Designing a minibinder against Cas4

This site poses a problem of mixed chemistry: exposed aromatic and aliphatic side chains lie close to acidic ones, so a binder has to cover greasy surface without burying unpaired charges. The target is the CRISPR-associated exonuclease Cas4 from Bacillota, possibly just one domain of it, and the binder is a helical protein of 64 residues. Every structure and outcome here is a computed view of the interface, with no lab measurement behind it.

Target sequence: MINIRTIQHYMYCPRRFGLLEIENAWAENVSVVLANIMHENVHSGKHQFKSNNKVVLSSVTLYNDELDLYGVADCIEFCKNKDGVPIDGLDGKYTVRLVEYKPTQPKDGSIRETDAIQVFAQKLCADYIWKCNSEGCIYYADTRKRVKMPFNEEYDRYKALLDDLVGKMQNVMENGVIPPKIKGQKCSGCSIKDLCMPKTKKYSIKQIIEEDCV

Starting binder: MIEPNPDLNLSDRQWRRIQKQLESPSGRRQLGEERYQQVLEIFRTAKTVEEAMRRFLEFMAAVQ

Predicted starting complex, target first:
């Protein structure tokens, strides 16, 4: 399964994603599937607020078995609404809203595409779990504003981008081949530059051979 | 192909999710065939999902 948090790593640099994730992903994916199955009989996340009309959970485990996705949502709001859906363990019908917390808003008021794809992947998981059409927003701590996700307007574009990214990430994980180096301006700030271009450090021959088959 | 373990008390959907991850080629590549078959045996013999997870995590920690 693809961890939603690693989609942003792949969008930053496919090679960086490969170097960080290939060796650990299989065991992590197996354990996450098991954890998600155990959670299906118990709601995940911590209650932050509950009233007659609203339930707020934090750190909620999400998954979508059909899309091969899993992750953790910062916050999910269940708001009582007759036009919503039934939620196991709650009386009545609820709308579902994802709230992602980010420290800083872009100055032009836009949504970073990496953040948008993260929340969109979370939406597809929430809709799978609760059989709903979830809403989403990003809360920016610096401006104290919630920016609504344009899911209706951008659905086809977000879905096409997500499917392309997930397909490429799955191929990297299944083949165990480190993507080729693509130098660019982002490399100057990369935290793993030495691992990517090892001049004085040795990788195992096994790792190098397994990673170089494309 | 790993057969369903009825002791885990899983739906067909839940079992297929486990099976899909276990049968990913990366498992055999990472562990080699012998250790990979030892992981499959955990899932064949565990009596609960909690036991399977505990034994899997212990096995993977020992391999490191």
């Amino acid at each position: 399964m693809i961890n939603i948090r690693t989609i942003q790593h792949y969008m930053y640099c496919p090679r960086r994603f490969g170097l960080l994730e290939i060796e650990n992903a299989w065991a992590e994916n197996v354990s996450v599937v098991l954890a998600n199955i155990m959670h299906e009989n118990v709601h995940s996340g911590k209650h932050q607020f509950k009233s007659n009309n609203k339930v707020v959970l934090s750190s909620v485990t999400l998954y979508n078995d059909e899309l091969d996705l899993y992750g953790v949502a910062d916050c999910i709001e269940f708001c009582k609404n007759k036009d919503g859906v039934p939620i196991d363990g709650l009386d009545g019908k609820y709308t579902v809203r994802l709230v992602e917390y980010k420290p800083t808003q872009p100055k032009d008021g836009s949504i970073r595409e990496t953040d948008a794809i993260q929340v969109f992947a979370q939406k597809l998981c929430a809709d799978y779990i609760w059989k709903c059409n979830s809403e989403g927003c990003i809360y920016y701590a610096d401006t104290r504003k919630r920016v609504k996700m344009p899911f209706n307007e951008e659905y086809d574009r977000y879905k096409a981008l997500l499917d392309d990214l997930v397909g490429k990430m799955q191929n990297v994980m299944e083949n165990g081949v480190i993507p080729p180096k693509i130098k660019g301006q982002k490399c100057s700030g990369c935290s793993i530059k030495d691992l990517c271009m090892p001049k004085t450090k040795k990788y195992s021959i096994k790792q190098i051979i397994e990673e170089d088959c494309v | 192909m790993i057969e369903p373990n009825p002791d885990l008390n899983l739906s067909d959907r839940q079992w297929r999710r486990i099976q899909k991850q276990l049968e990913s080629p990366s498992g055999r590549r990472q562990l080699g065939e012998e250790r990979y078959q030892q992981v499959l045996e955990i899932f064949r013999t565990a009596k609960t999902v909690e036991e399977a997870m505990r034994r899997f995590l212990e096995f993977m920690a020992a391999v490191q």

Initially, the binder's first helix sets R13 and R17 against the target's E40 and D65, while its later helices cover the target's W26, V30, L34 and M38. Each trial starts from the best design so far and is judged against it.

Trial 1 combines L10K, Q21M and F56I, and the variant is predicted to bind worse. Binder L10 originally grazes target I37, binder Q21 hydrogen bonds to the backbone of target M1 and, through its own backbone, to W26, and binder F56 covers target W26, A27 and V30. The variant has no reliable modelled placement, and no single replacement can be blamed. The starting design stays.

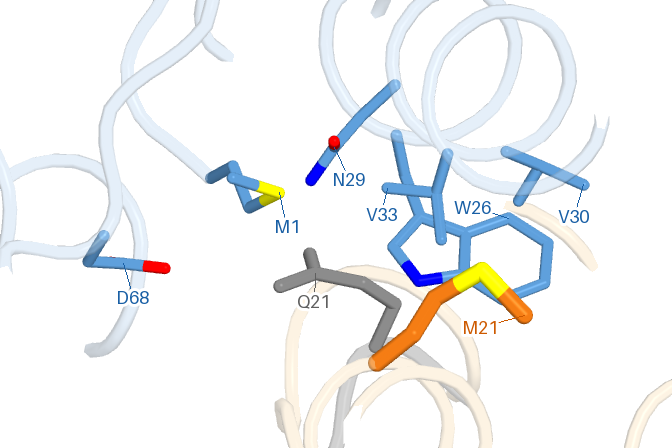
Q21M near target M1, W26, V30 and V33, with the old side chain in gray, the new one in orange and target residues in blue. These views use one predicted model apiece and draw its polar contacts as dashes; the description keeps to bonds found in a majority of the models.

Trial 2 introduces R17L, with no real effect on predicted binding. The arginine, in the first helix, forms salt bridges with target E40 and D65 and leans on Y63, whereas leucine only touches D65. Those salt bridges seem dispensable, perhaps because pairing charges barely repays the cost of stripping their water. The replacement is not kept.

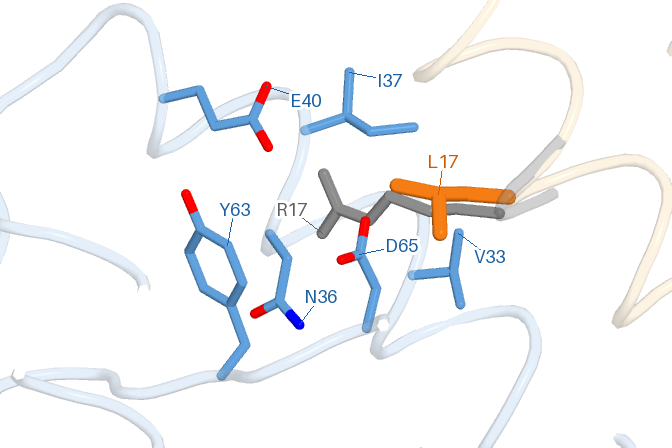
R17L with target V33, E40, Y63 and D65.

My read on trial 3, Y36F, is no real difference in predicted affinity. Either ring rests against target W26 from the binder's third helix, suggesting that the hydroxyl adds little. Tyrosine stays.

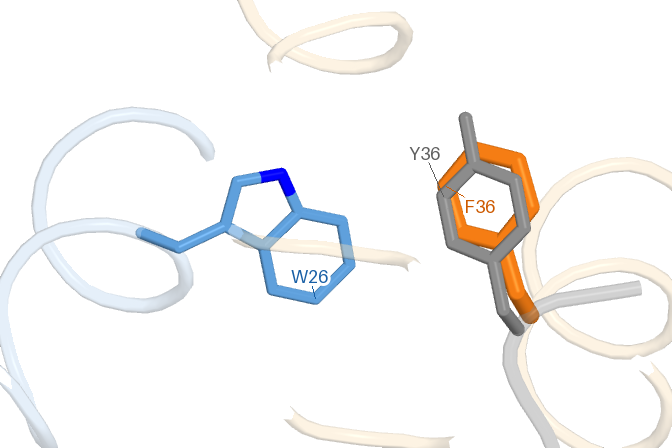
Y36F beside target W26.

Under trial 4's R29Y, Q30H and L31Y, predicted binding is worse. In the binder's second helix, R29 hydrogen bonds to the backbone of target M173 and E174, Q30 skims target E23 and W26, and L31 meets that same tryptophan. Three adjacent rings may be too bulky here, but the variant cannot be placed reliably enough to tell. All are dropped.

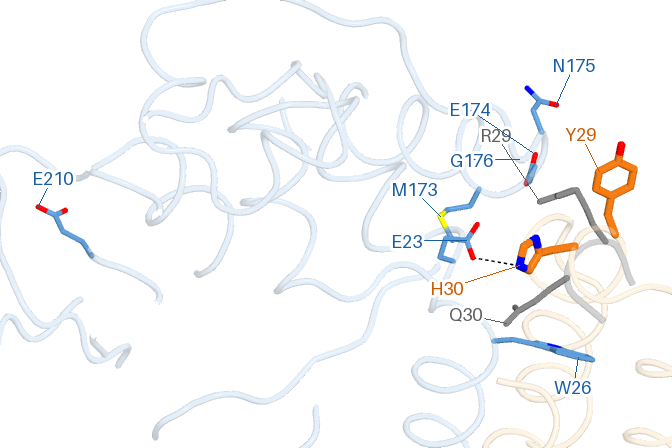
R29Y and Q30H near target E23, W26, M173 and E174.

If the binder undergoes Q30V, as in trial 5, the complex is expected to form about as readily. Valine sits more firmly against target E23 than glutamine does, and binder S26 picks up contacts with target W26 and M173. These extra contacts bring no evident gain, so glutamine stays.

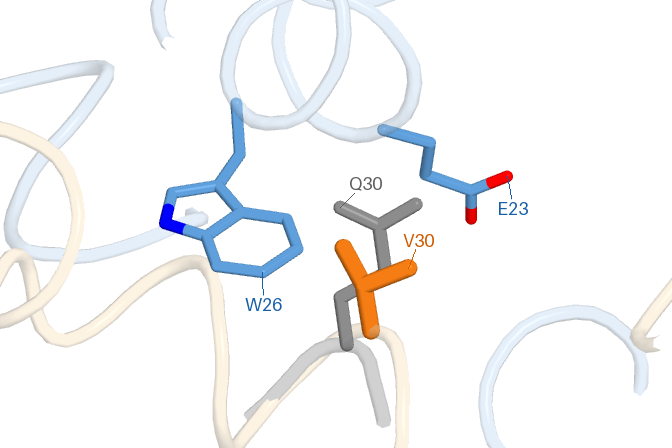
Q30V with target E23 and W26.

In trial 6's Q21W variant, predicted recognition of the target is poorer. The first-helix glutamine fits among target M1, V30 and V33, while tryptophan leaves the binding arrangement uncertain. I suspect the rigid indole is too large for that space. It is discarded.

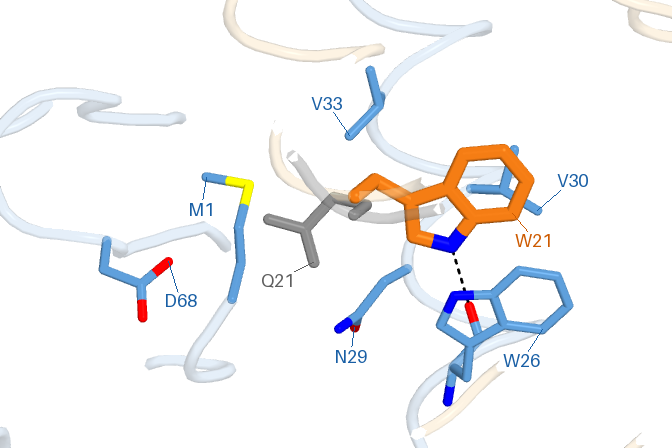
Q21W among target M1, W26, V30 and V33.

Trial 7 combines R17L, K20R and Q21M, and the variant is predicted to bind far better. Binder L17 gives up the arginine's salt bridges and nestles among target M1, V33, Y63 and Y70. R20 forms salt bridges with target D65 and D68, which lysine only brushed. M21 trades glutamine's hydrogen bond to target M1 for packing that extends to N29 and Y70, keeping the backbone bond to W26. Binder R13 also shifts from target D65 to hydrogen bond with T61.

My inference is that the first helix reseats, with nonpolar side chains on the hydrophobic patch and arginine at its acidic rim. Since R17L alone was neutral, the gain needs at least one of the other replacements. All three carry forward in the new best design so far.

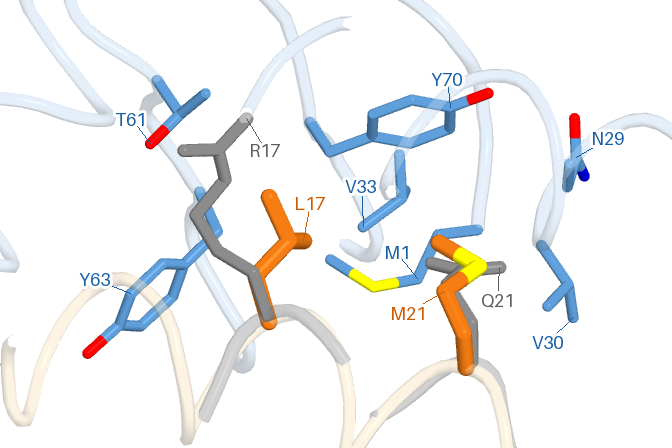
Q21M and R17L with target M1, V33, Y63 and Y70, the old binder laid onto the new pose.

Trial 8 introduces L17A, Y36K and F56R, which greatly impair predicted binding. Alanine shortens the leucine on the target's hydrophobic patch, and positive charges replace binder Y36, now barely reaching target W26, and F56, which covers it. No dependable complex emerges, and this trial cannot separate the causes. None is kept.

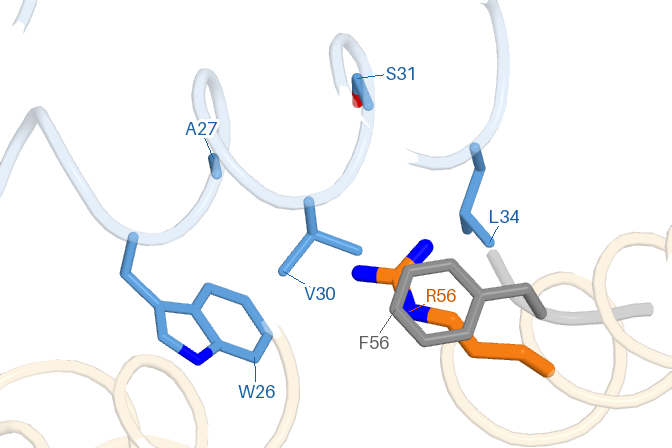
F56R near target W26, A27, V30 and S31.

My read on trial 9, R20E, is a large loss in predicted affinity. Binder R20 pairs with target D65 and D68, and the glutamate variant has no convincing placement. Repulsion between carboxylates is the natural explanation. Arginine stays.

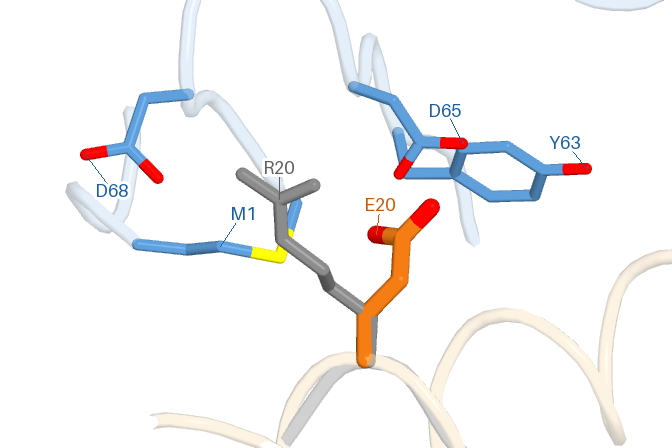
R20E near target M1, D65 and D68, the variant laid onto the earlier design's pose.

Under trial 10's L22Y, predicted binding is far worse. This first-helix leucine only grazes target W26, so lost contacts hardly explain why the variant fails to settle into a definite position. Tyrosine might crowd the interface or the binder's own core. Leucine stays.

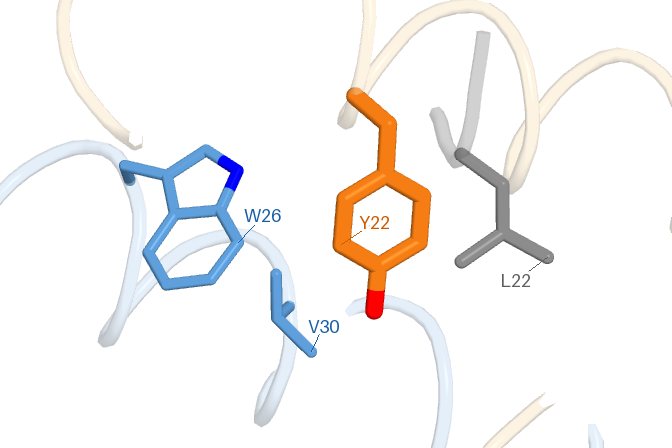
L22Y beside target W26 and V30.

If the binder undergoes trial 11's R13W, E50G and L57A, the complex is expected to form far less readily. Binder R13 has a salt bridge to target E40, hydrogen bonds to T61 and contact with Y63 and I129; tryptophan retains only Y63. In the fourth helix, G50 nearly loses target M38, and A57 loses leucine's faint touch on target S31. Binder R20 also loses its salt bridge to target D65. The broken polar network is a plausible cause, though glycine could weaken the helix too. All are rejected.

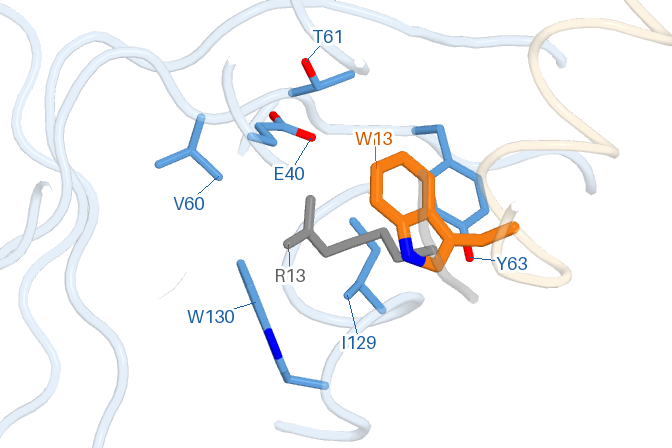
R13W with target E40, T61, Y63 and I129.

In trial 12's R20K, V49I and M53F variant, predicted recognition is far poorer. Binder K20 still touches target M1 but makes neither of arginine's salt bridges. In the fourth helix, I49 keeps target M38 and loses I37, while F53 meets target S31, L34 and M38 just as methionine does. Arginine's broad guanidinium may span the aspartates better than lysine's amine, but the other replacements could share the blame. None carries forward.

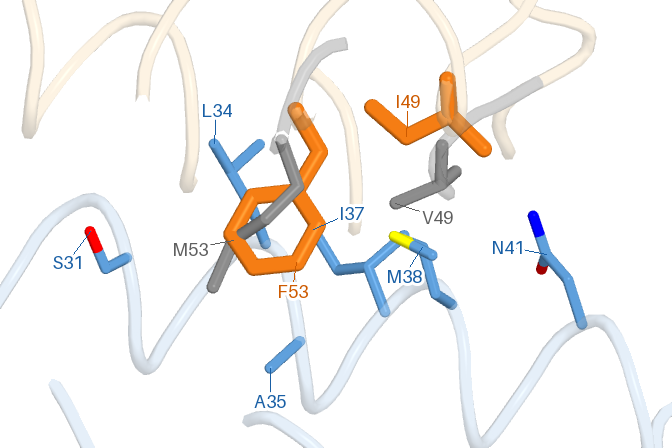
M53F and V49I with target S31, L34, I37 and M38.

Trial 13 is L17A alone, and the variant is predicted to bind far worse. A methyl group presumably cannot fill leucine's place among target M1, V33, Y63 and Y70, and no trustworthy placement results. This replacement could account for trial 8 by itself, leaving its companions unjudged. Leucine stays.

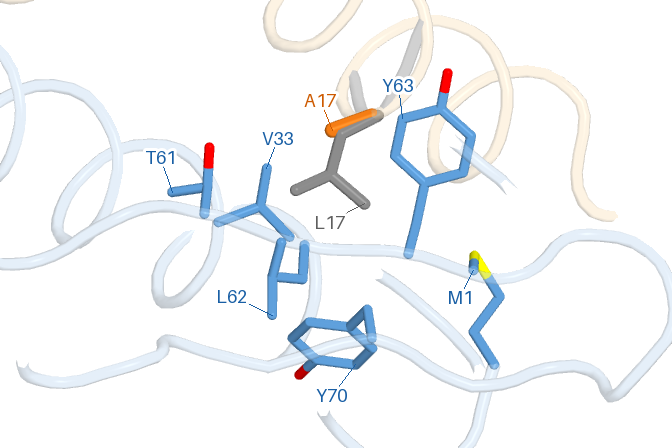
L17A among target M1, V33, Y63 and Y70, the variant laid onto the earlier design's pose.

Trial 14 introduces F56K, which improves predicted binding. The fourth-helix phenylalanine covers target W26, A27 and V30. Lysine leaves W26, keeps V30, and hydrogen bonds to target S31 and the backbone of A27. Meanwhile, binder L22 closes on target W26 and V30, and binder Q30 bonds to the W26 backbone. Lysine seems to suit this spot by pairing a greasy stem with a hydrogen-bonding tip. This becomes the best design so far.

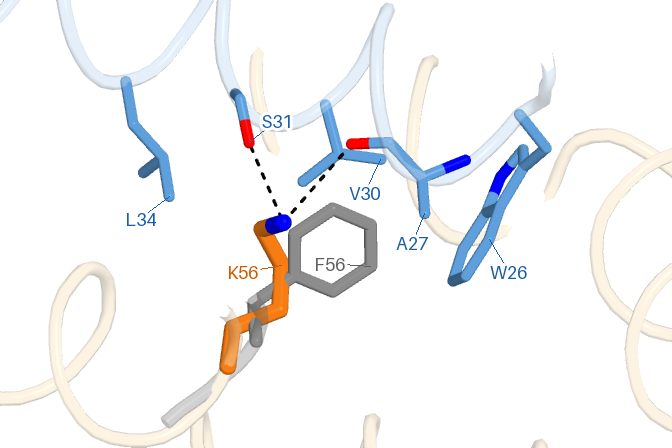
F56K with target W26, A27, V30 and S31.

My read on trial 15, R13H, R16K and Q30R, is a large loss in computed affinity. Binder R13 links target E40 and T61, R16 lies on target Y63 and pairs with D65, and Q30 bonds to the backbone of target W26 and A27. The variant cannot be positioned with confidence. Histidine may be too short for arginine's job, but that is not isolated. All are dropped.

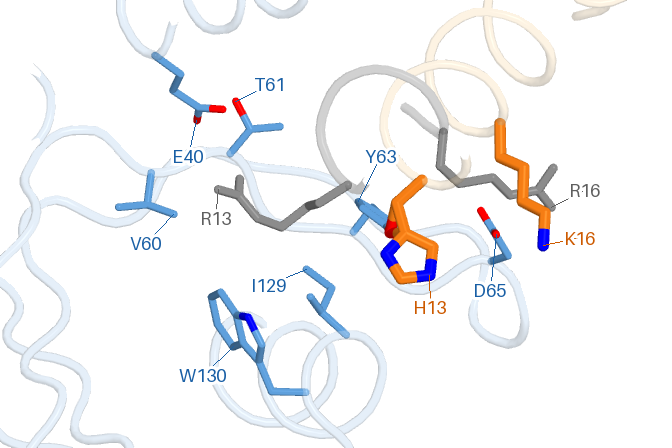
R13H and R16K near target E40, T61, Y63 and D65.

The best design overall comes from trial 14 and carries R17L, K20R, Q21M and F56K. Its interface is confidently modelled, and it is predicted to bind far better than the start.

Final binder: MIEPNPDLNLSDRQWRLIQRMLESPSGRRQLGEERYQQVLEIFRTAKTVEEAMRRKLEFMAAVQ

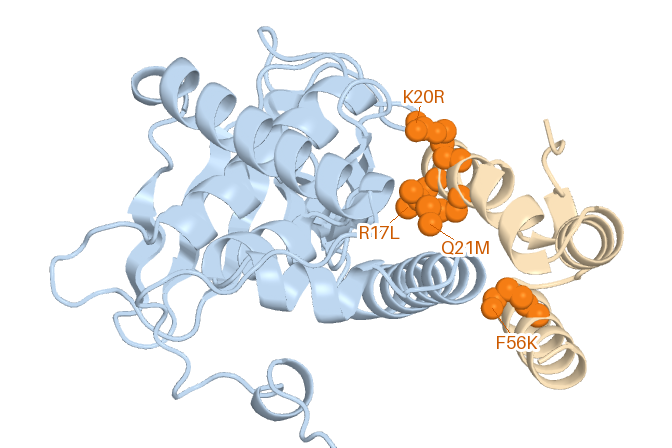
The whole final complex, with the target in pale blue, the binder in pale orange and side chains that differ from the start as orange spheres.

For this target, the predictions favor a first helix that is nonpolar at the patch and basic beside it. That means leucine at binder 17 and flexible methionine at 21 against target M1 and V33, together with arginine at 20 for target D65 and D68. Arginine at binder 13, serving target E40 and T61, also looks worth keeping, though it was only changed in combinations. At binder 56, lysine is favored over phenylalanine for reaching target A27 and S31. Binder I18, F43, V49 and M53 supply nonpolar cover along target V30, L34, I37 and M38, but none was tested alone. The predictions argue against alanine at binder 17, an acid at 20, and bulky rings at 21 or 22.